Researcher: The target is a cupin domain protein from Myxococcales.

Target sequence: MNEPLEITPETFHGWQLDPIIDELLASEPTSREGKSARTLAKTPALTVVLTVLRQGQQLHEHRAPAPALVVPLRGEVVFEHDNESATVGVDGRQVLAMGQGQTHRVEARTDSAFLLVLGPRQ

Starting nanobody, with each chain numbered sequentially: QVQLVESGGALVQPGGSLRLSCAASGFTGNADFMRWYRQAPGKEREWVAGMMVIFGDISYEDSVKGRFTISRDDARNTVYLQMNSLKPEDTAVYYCNVESYLQYWGQGTQVTVSS

Co-folded model of the target and the binder:
């Protein structure tokens, strides 16, 4: 697959995420930058991005572009928004919802992978 | 067909500024990373700056940190490199790199910093 899936009423598609996570973690960008991502699906109503981070890597503060869920797949990351933080970890089955426009920072406590699921922009 | 077109390279004096642009077209999906590389004569191509698009997360090679700024126009799928306080050692061909499942490269734009 060379591009994100466009989801239509006729779509019925399953991903095997573990091989994709392994590929991203082994990739040259992850070795150089400690992070990588792949957009799995993109439609006006729904965007799904698989993100991997090496332990200790951070994503600098930025605004959420749409309402979002963060669903952990491996390890544990921390999202910080203002003076609050939320742990998103697979062992704790911890999922985060974020409103559009919120600023946040991310730090990986372990080698981690998560899905970012974005709804429509409001 | 994916195409990347860099522009903005020029001859400038030391201490000058330039803004490079990279317009990306032909994507049916979203770019995941946008990066700048450069290659000086007789040297290997080296990474300069990068952006993880979904998070807007930005990284720089140490020698350009504080002088160069990568940015993006969300509406036009275009990435920029603002280069300030240019030095002779910044002389190189600058390449745009976009990653979306595959890595795509532009043809480059020449930046020359000389008196």
């Amino acid at each position: 697959m060379n591009e994100p899936l466009e989801i239509t009423p006729e779509t019925f598609h399953g991903w095997q995420l573990d091989p994709i996570i392994d590929e991203l973690l082994a990739s040259e960008p992850t070795s150089r930058e400690g992070k990588s991502a792949r957009t799995l699906a993109k439609t006006p109503a729904l965007t799904v991005v698989l993100t991997v981070l090496r332990q200790g890597q951070q994503l600098h503060e930025h605004r959420a572009p749409a309402p979002a869920l963060v669903v952990p797949l491996r390890g544990e990351v921390v999202f910080e928004h203002d003076n609050e933080s939320a742990t998103v970890g697979v062992d704790g089955r911890q999922v985060l919802a974020m409103g559009q426009g919120q600023t946040h920072r991310v730090e990986a406590r372990t080698d981690s992978a998560f899905l970012l699921v974005l709804g429509p922009r409001q | 067909q994916v195409q990347l077109v860099e522009s903005g390279g020029a001859l400038v004096q030391p201490g000058g500024s330039l803004r490079l642009s990279c317009a990306a077209s032909g994507f049916t999906g979203n770019a995941d990373f946008m990066r700048w590389y450069r290659q000086a004569p007789g040297k290997e191509r080296e990474w300069v700056a990068g952006m993880m698009v979904i998070f807007g997360d930005i990284s720089y090679e140490d020698s350009v940190k504080g002088r160069f700024t990568i940015s993006r126009d969300d509406a036009r799928n275009t990435v920029y490199l603002q280069m300030n306080s240019l030095k002779p050692e910044d002389t190189a061909v600058y390449y745009c790199n976009v990653e979306s499942y595959l890595q795509y490269w532009g043809q480059g734009t020449q930046v020359t910093v000389s008196s």

Modeller: The structures, and whether each mutation strengthens, weakens or maintains binding, are computed rather than measured.

Researcher: The first design is F55→E in the binder's CDR2. The phenylalanine lies against target T51, L59, H62, F114 and L116. What happens?

Modeller: Predicted affinity stays about level, so the starting design remains the current lead. The glutamate hydrogen-bonds to target T51 and, through its backbone, to H62. Those bonds may offset the lost ring packing and the contacts that binder N30 and F33 lose with target K42 and A37.

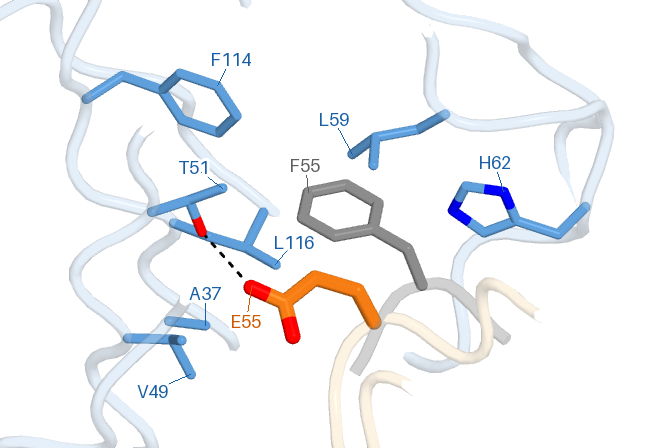
F55→E, with the old side chain in gray, the new one in orange, and target residues including T51, L59 and H62 in blue. In every panel, a dashed line is a polar contact in that particular model; the text counts only contacts that most of the models share.

Researcher: What about D32→Y in CDR1? The aspartate rests against target A37 and R38 and hydrogen-bonds to the backbone and side chain of T39.

Modeller: That is expected to hurt. The variant cannot be placed reliably, so its contacts are unknown. A bulky ring probably cannot reproduce the bonds of a short carboxylate.

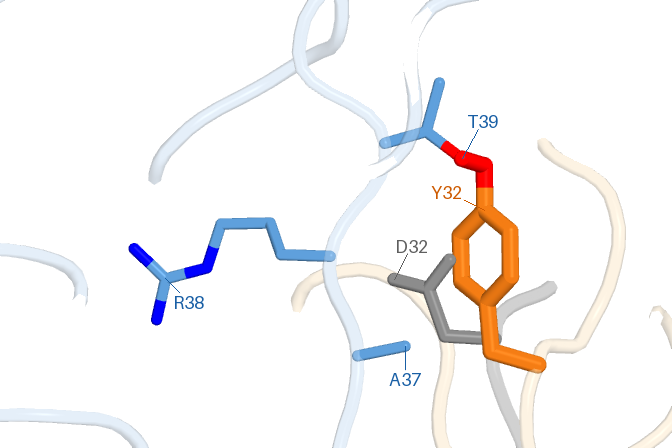
D32→Y beside target A37, R38 and T39.

Researcher: And D57→Y in CDR2? This aspartate forms a salt bridge with target K35, touches L59 and hydrogen-bonds to the backbone and side chain of H60.

Modeller: Predicted affinity falls. No dependable structure emerges, but removing the negative charge rules out the salt bridge, which is a plausible cause.

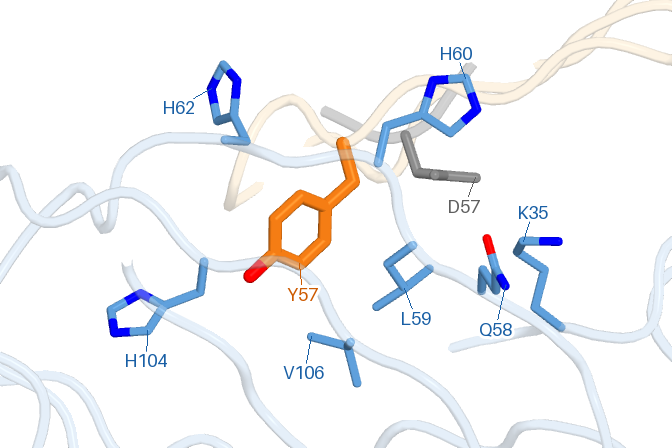
D57→Y near target K35, L59 and H60.

Researcher: In CDR3, Y101→N replaces a ring that contacts target M1 through P4 and R38, and hydrogen-bonds to the T39 backbone. How does it fare?

Modeller: It gives a predicted loss, with the binding geometry left uncertain. Asparagine can form hydrogen bonds, but it is probably too small to cover the target's N-terminal stretch while reaching T39.

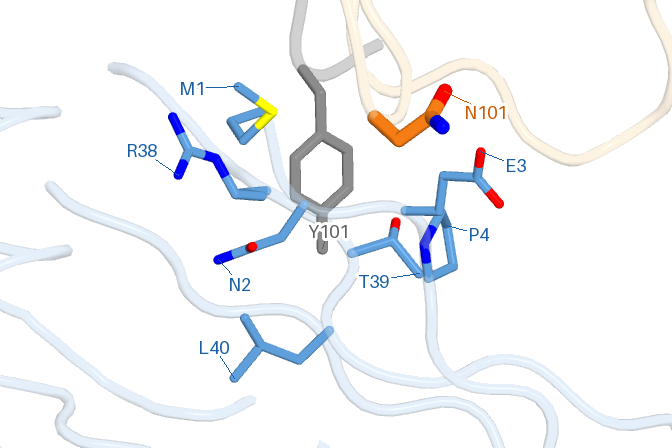
Y101→N with target M1 through P4, R38 and T39.

Researcher: What does I54→Y do? This CDR2 isoleucine sits against target V49 and L118.

Modeller: The predicted effect is negative. There is no trustworthy placement to inspect, though this hydrophobic patch may suit a compact aliphatic side chain better than a long ring with a polar tip.

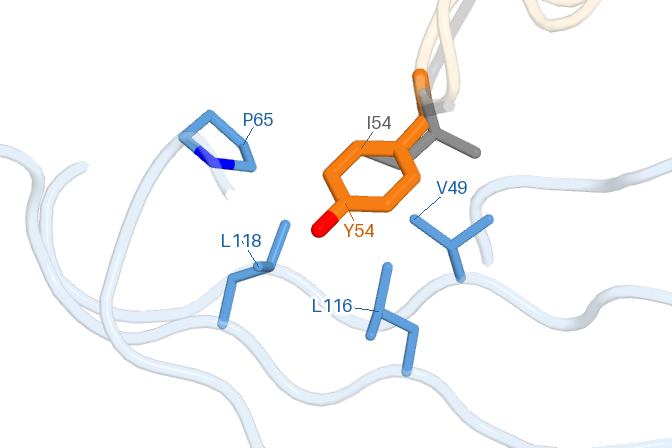
I54→Y near target V49, L116 and L118.

Researcher: Then F55→Y, at the ring that meets target T51, L59, H62, F114 and L116?

Modeller: Predicted affinity rises, and this design becomes the current lead. Tyrosine keeps that packing and adds a hydrogen bond to target T51. Glutamate trades packing for polar bonds here, whereas tyrosine supplies both, which likely explains the gain.

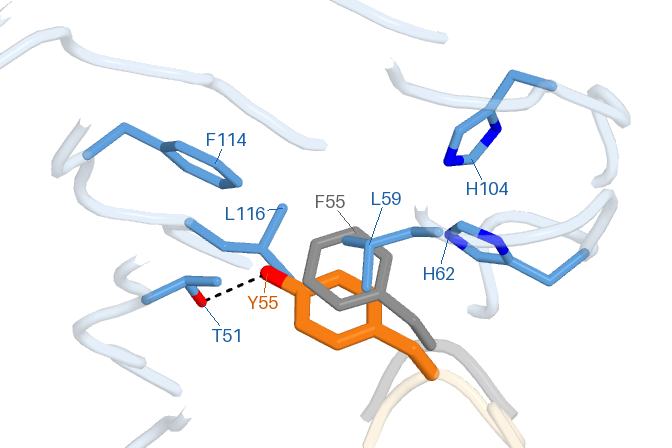
F55→Y among target T51, L59, H62, F114 and L116.

Researcher: With Y55 carried forward, what about S100→T in CDR3? The serine only grazes target N2 and P4.

Modeller: This one is expected to hurt. Threonine makes no lasting contact with the target, and binder M52 loses its packing against target A37. The branched side chain might disturb the loop's shape, but the contacts do not establish a cause.

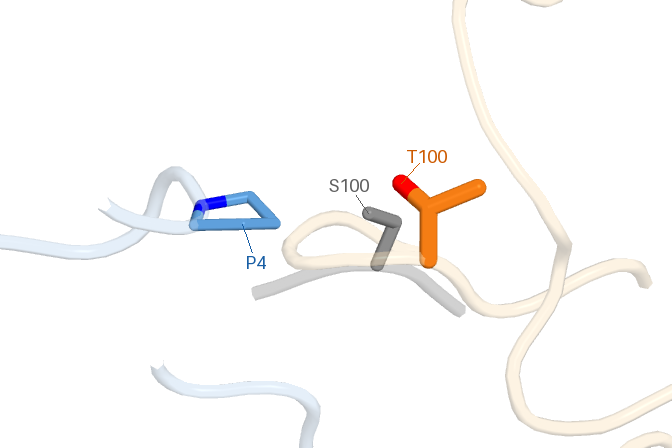
S100→T near target P4.

Researcher: Next is N30→D + Y101→W. In CDR1, N30 leans on target K42. In the current lead, Y101 covers target N2, E3, P4 and R38 and bonds to the T39 backbone.

Modeller: Together they give a predicted gain, and both join Y55 in the current lead. Binder D30 forms a salt bridge with target K42. W101 retains the tyrosine's contacts, including the backbone bond, and also reaches target M1 and L40. Charge pairing and a broader ring are both plausible contributors, but neither mutation appears alone, so the credit cannot be divided.

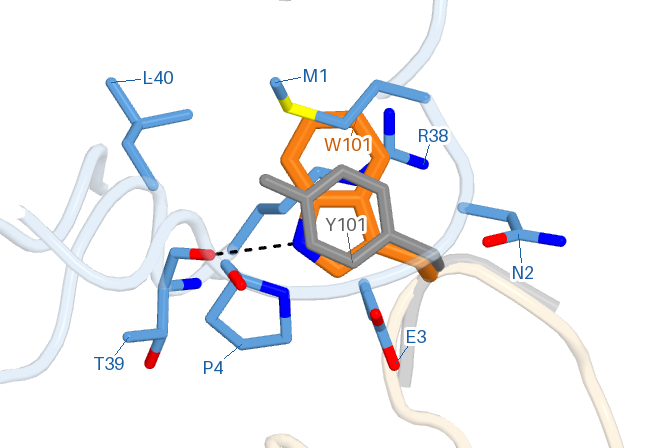
Y101→W against target M1 through P4, R38, T39 and L40.

Researcher: How about I58→T in CDR2, where the isoleucine just brushes target H60?

Modeller: The predicted effect is neutral, and the current lead stands. Threonine is just as marginal a contact, which suggests this side chain contributes little. A hydrogen bond appears between binder S59 and target E33, without evident benefit.

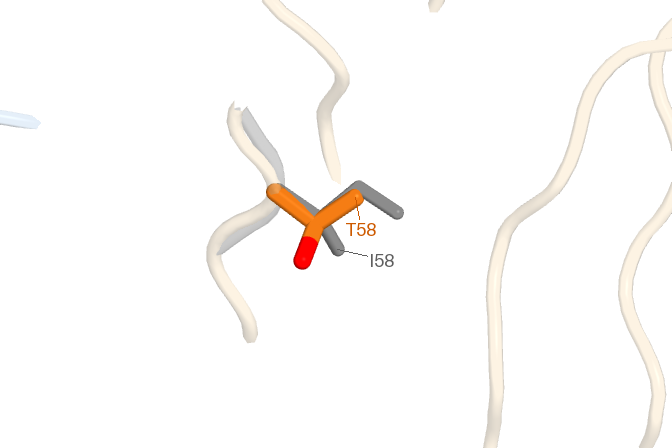
I58→T, with no target residue close enough to be drawn.

Researcher: Consider G50→D + D57→F, both in CDR2. The glycine has no persistent target contact, while D57 pairs with target K35, touches L59 and bonds to H60.

Modeller: Predicted affinity falls sharply, and the complex cannot be modelled with confidence. Phenylalanine can make neither the salt bridge nor the side-chain hydrogen bonds of D57. That echoes D57→Y, although G50→D may add a cost of its own.

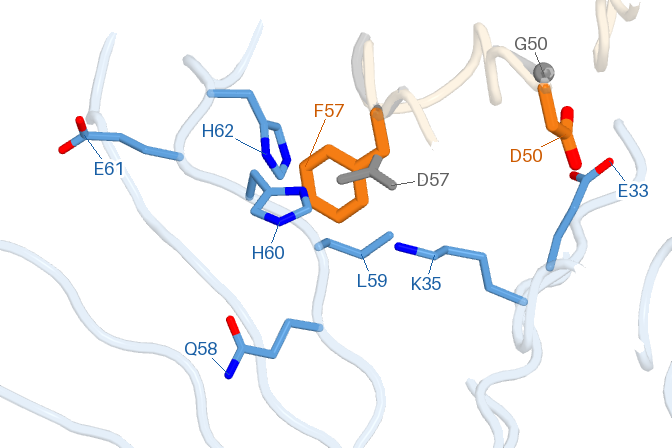
G50→D + D57→F laid onto the earlier design's pose, near target E33, K35, L59 and H60.

Researcher: What comes of L102→T? This CDR3 leucine rests on target N2.

Modeller: Predicted affinity is essentially unchanged, so leucine stays. Threonine has no stable contact with the target, while binder framework residue Y37 gains a hydrogen bond to target R32. The leucine's contact may be worth little, or the new bond may compensate.

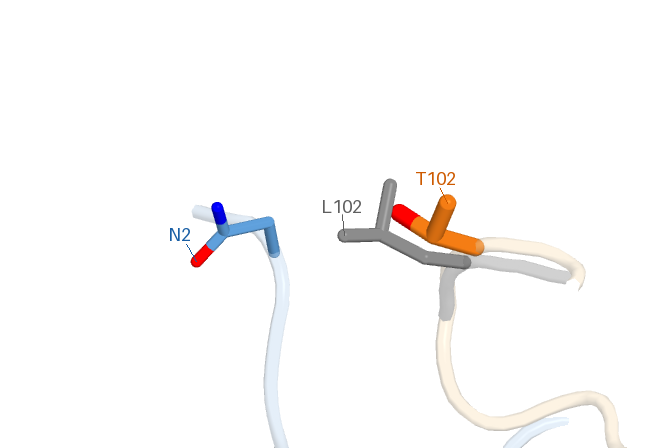
L102→T beside target N2.

Researcher: And Y55→S? In the current lead, the tyrosine hydrogen-bonds to target T51 and fits against T51, L59, H62 and L116.

Modeller: The predicted loss is large. The new contacts cannot be read reliably, but serine keeps a hydroxyl while discarding the ring. It is probably too short to fill the site or to reach as far as tyrosine or glutamate.

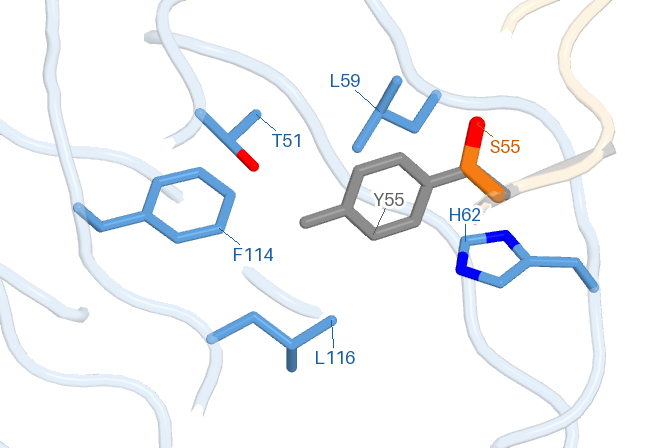
Y55→S laid onto the earlier design's pose, among target T51, L59, H62, F114 and L116.

Researcher: What about L102→F, again replacing the leucine that lies on target N2?

Modeller: The predicted effect is negative. Phenylalanine still lies against N2, so the contacts do not explain the loss. Its extra bulk finds no new partner.

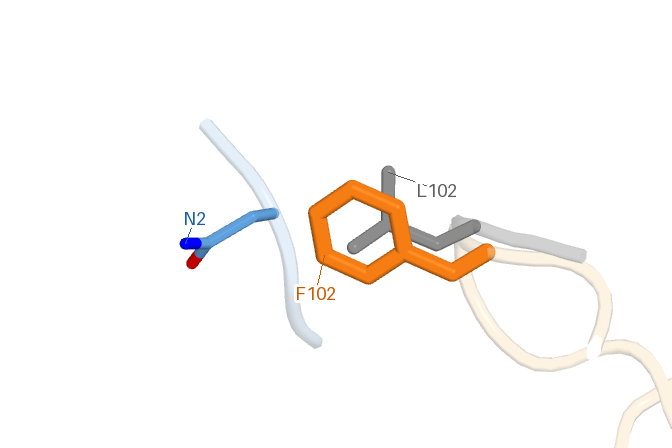
L102→F beside target N2.

Researcher: D32→Y comes up again, now alongside D30, Y55 and W101. The aspartate still touches target A37 and R38 and bonds to T39.

Modeller: Here it is expected to hurt badly. Again there is no reliable geometry. A loss in both backgrounds supports the idea that target T39 favors a small hydrogen-bond acceptor opposite it.

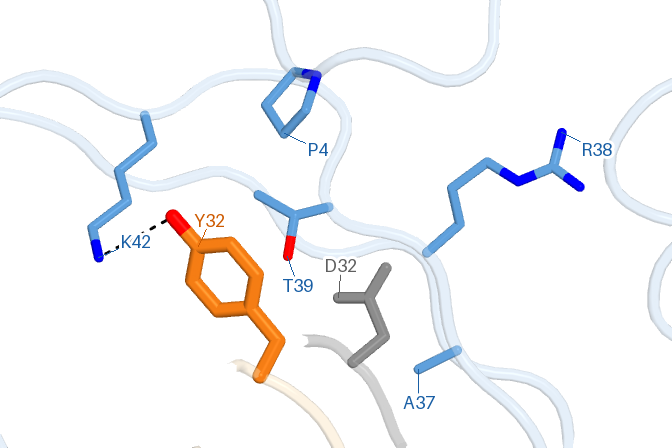
D32→Y near target A37, R38, T39 and K42.

Researcher: What does G50→E do, at the glycine that makes no regular contact with the target?

Modeller: Its predicted effect is positive, and E50 joins D30, Y55 and W101 in the current lead. The glutamate forms a salt bridge with target R32. Binder F33 also gains packing against target P29, and binder S59 bonds to target E33, while binder W47 loses its contact with E33. Target R32 lies near the binder's own R35, so an acid may both supply a partner and ease repulsion between the arginines.

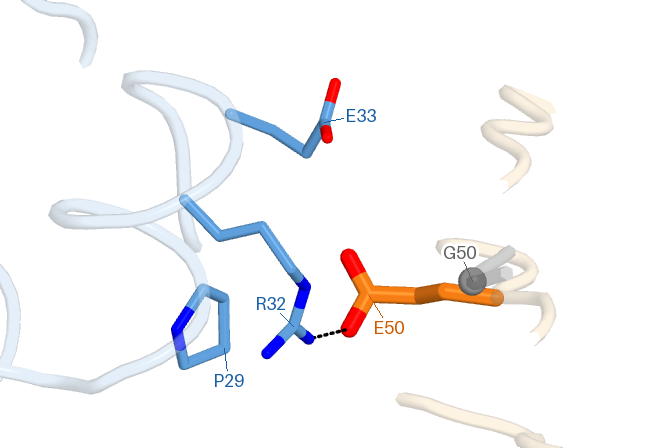
G50→E with target P29, R32 and E33.

Researcher: On that background, how does S100→T fare? The serine still only skims target N2 and P4.

Modeller: Predicted affinity falls steeply. Threonine again finds no consistent partner, so direct contacts leave this unexplained. One possibility is that branching next to the backbone shifts CDR3, and with it the neighboring W101.

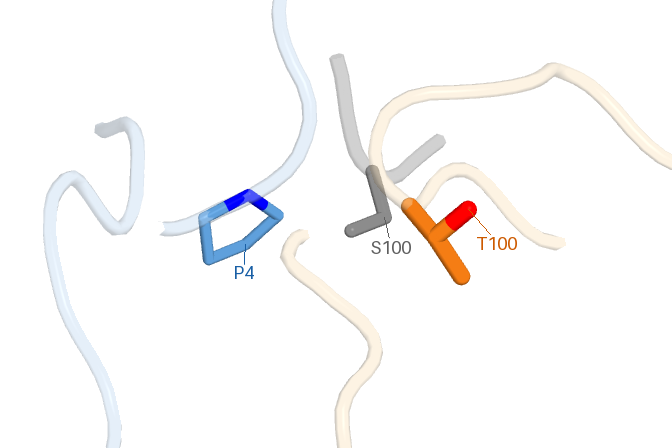
S100→T beside target P4.

Researcher: And L102→T with E50 present? The leucine again contacts target N2.

Modeller: There is no appreciable predicted change, and the current lead is kept. Threonine only brushes N2, and this time no new bond appears elsewhere. That suggests the leucine's packing is dispensable.

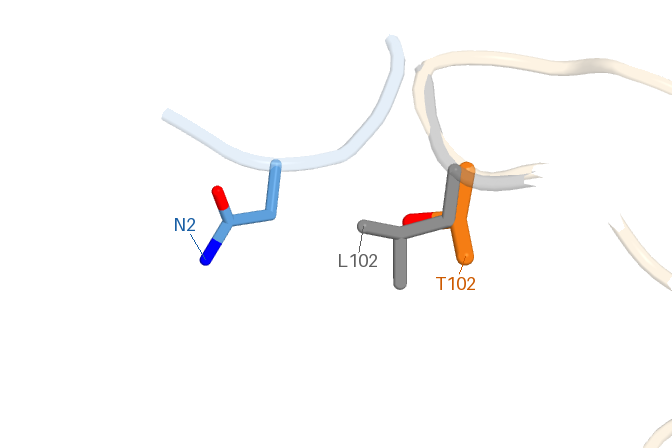
L102→T near target N2.

Researcher: What about Y55→I, replacing the tyrosine that bonds to target T51 and sits against T51, L59, H62 and L116?

Modeller: It brings a large predicted loss. Isoleucine touches target V49, T51 and L59, and its backbone bonds to H62, but the T51 hydrogen bond and the packing against H62 and L116 are gone. Elsewhere, binder D32, Y37 and S59 lose contacts with target R38, E28 and E33, respectively, while binder W47 and I54 gain contacts with target E33 and T39. The interface seems to shift, and hydrophobic character alone appears insufficient: isoleucine offers neither a flat ring nor a polar group for T51.

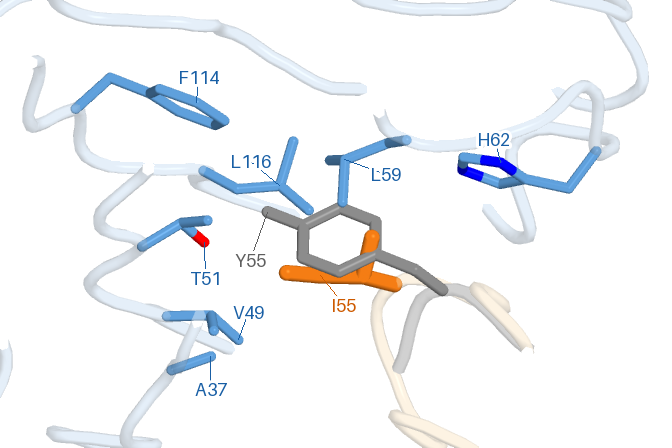
Y55→I among target V49, T51, L59, H62 and L116.

Researcher: How does M52→I + S100→T turn out? The CDR2 methionine lies along target K35, S36 and A37, and the serine lightly touches target N2 and P4.

Modeller: The predicted effect is strongly negative. Binder I52 keeps only target K35, and T100 grazes target M1. Binder Y37 and S59 lose their bonds to target E28 and E33, and W101 comes away from target R38. Since S100→T alone gives a large predicted loss on this background, the effect of M52→I remains unresolved.

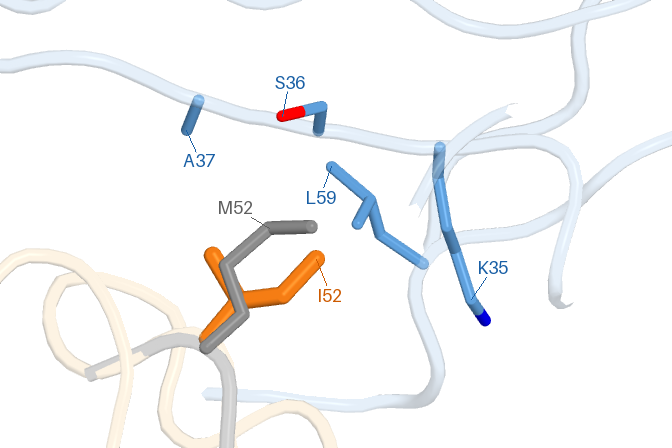
M52→I beside target K35, S36, A37 and L59.

Researcher: Which design is best overall?

Modeller: It is the one carrying N30→D + G50→E + F55→Y + Y101→W. Its predicted affinity is far above that of the starting nanobody, and its interface is modelled with confidence.

Final sequence: QVQLVESGGALVQPGGSLRLSCAASGFTGDADFMRWYRQAPGKEREWVAEMMVIYGDISYEDSVKGRFTISRDDARNTVYLQMNSLKPEDTAVYYCNVESWLQYWGQGTQVTVSS

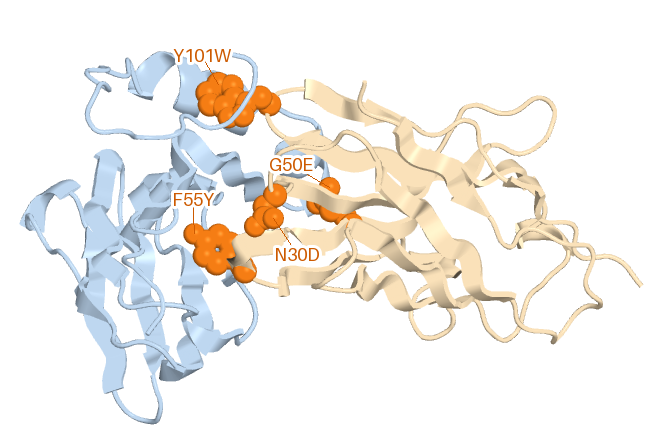
The whole final complex, with the target in pale blue, the binder in pale orange and the side chains that differ from the start as orange spheres.

Researcher: So what does this target want from a binder?

Modeller: The predictions favor aromatic anchors at binder positions 55 and 101. Tyrosine does best at 55, packing against target L59, H62 and L116 while bonding to T51. Position 101 suits a large ring that covers the target's N-terminus and donates a hydrogen bond to the T39 backbone.

Around those anchors, they favor acidic side chains: binder D57 for target K35 and H60, E50 for target R32, and D32 for target T39. Binder D30 opposite target K42 fits that pattern, though its predicted benefit is seen only together with W101. They also favor keeping isoleucine at 54 and serine at 100, even though the serine hardly meets the target.

Binder positions 58 and 102 tolerate threonine without a predicted gain. The changes to avoid, by these predictions, are tyrosine at 32, 54 or 57, serine or isoleucine at 55, threonine at 100, asparagine at 101 and phenylalanine at 102.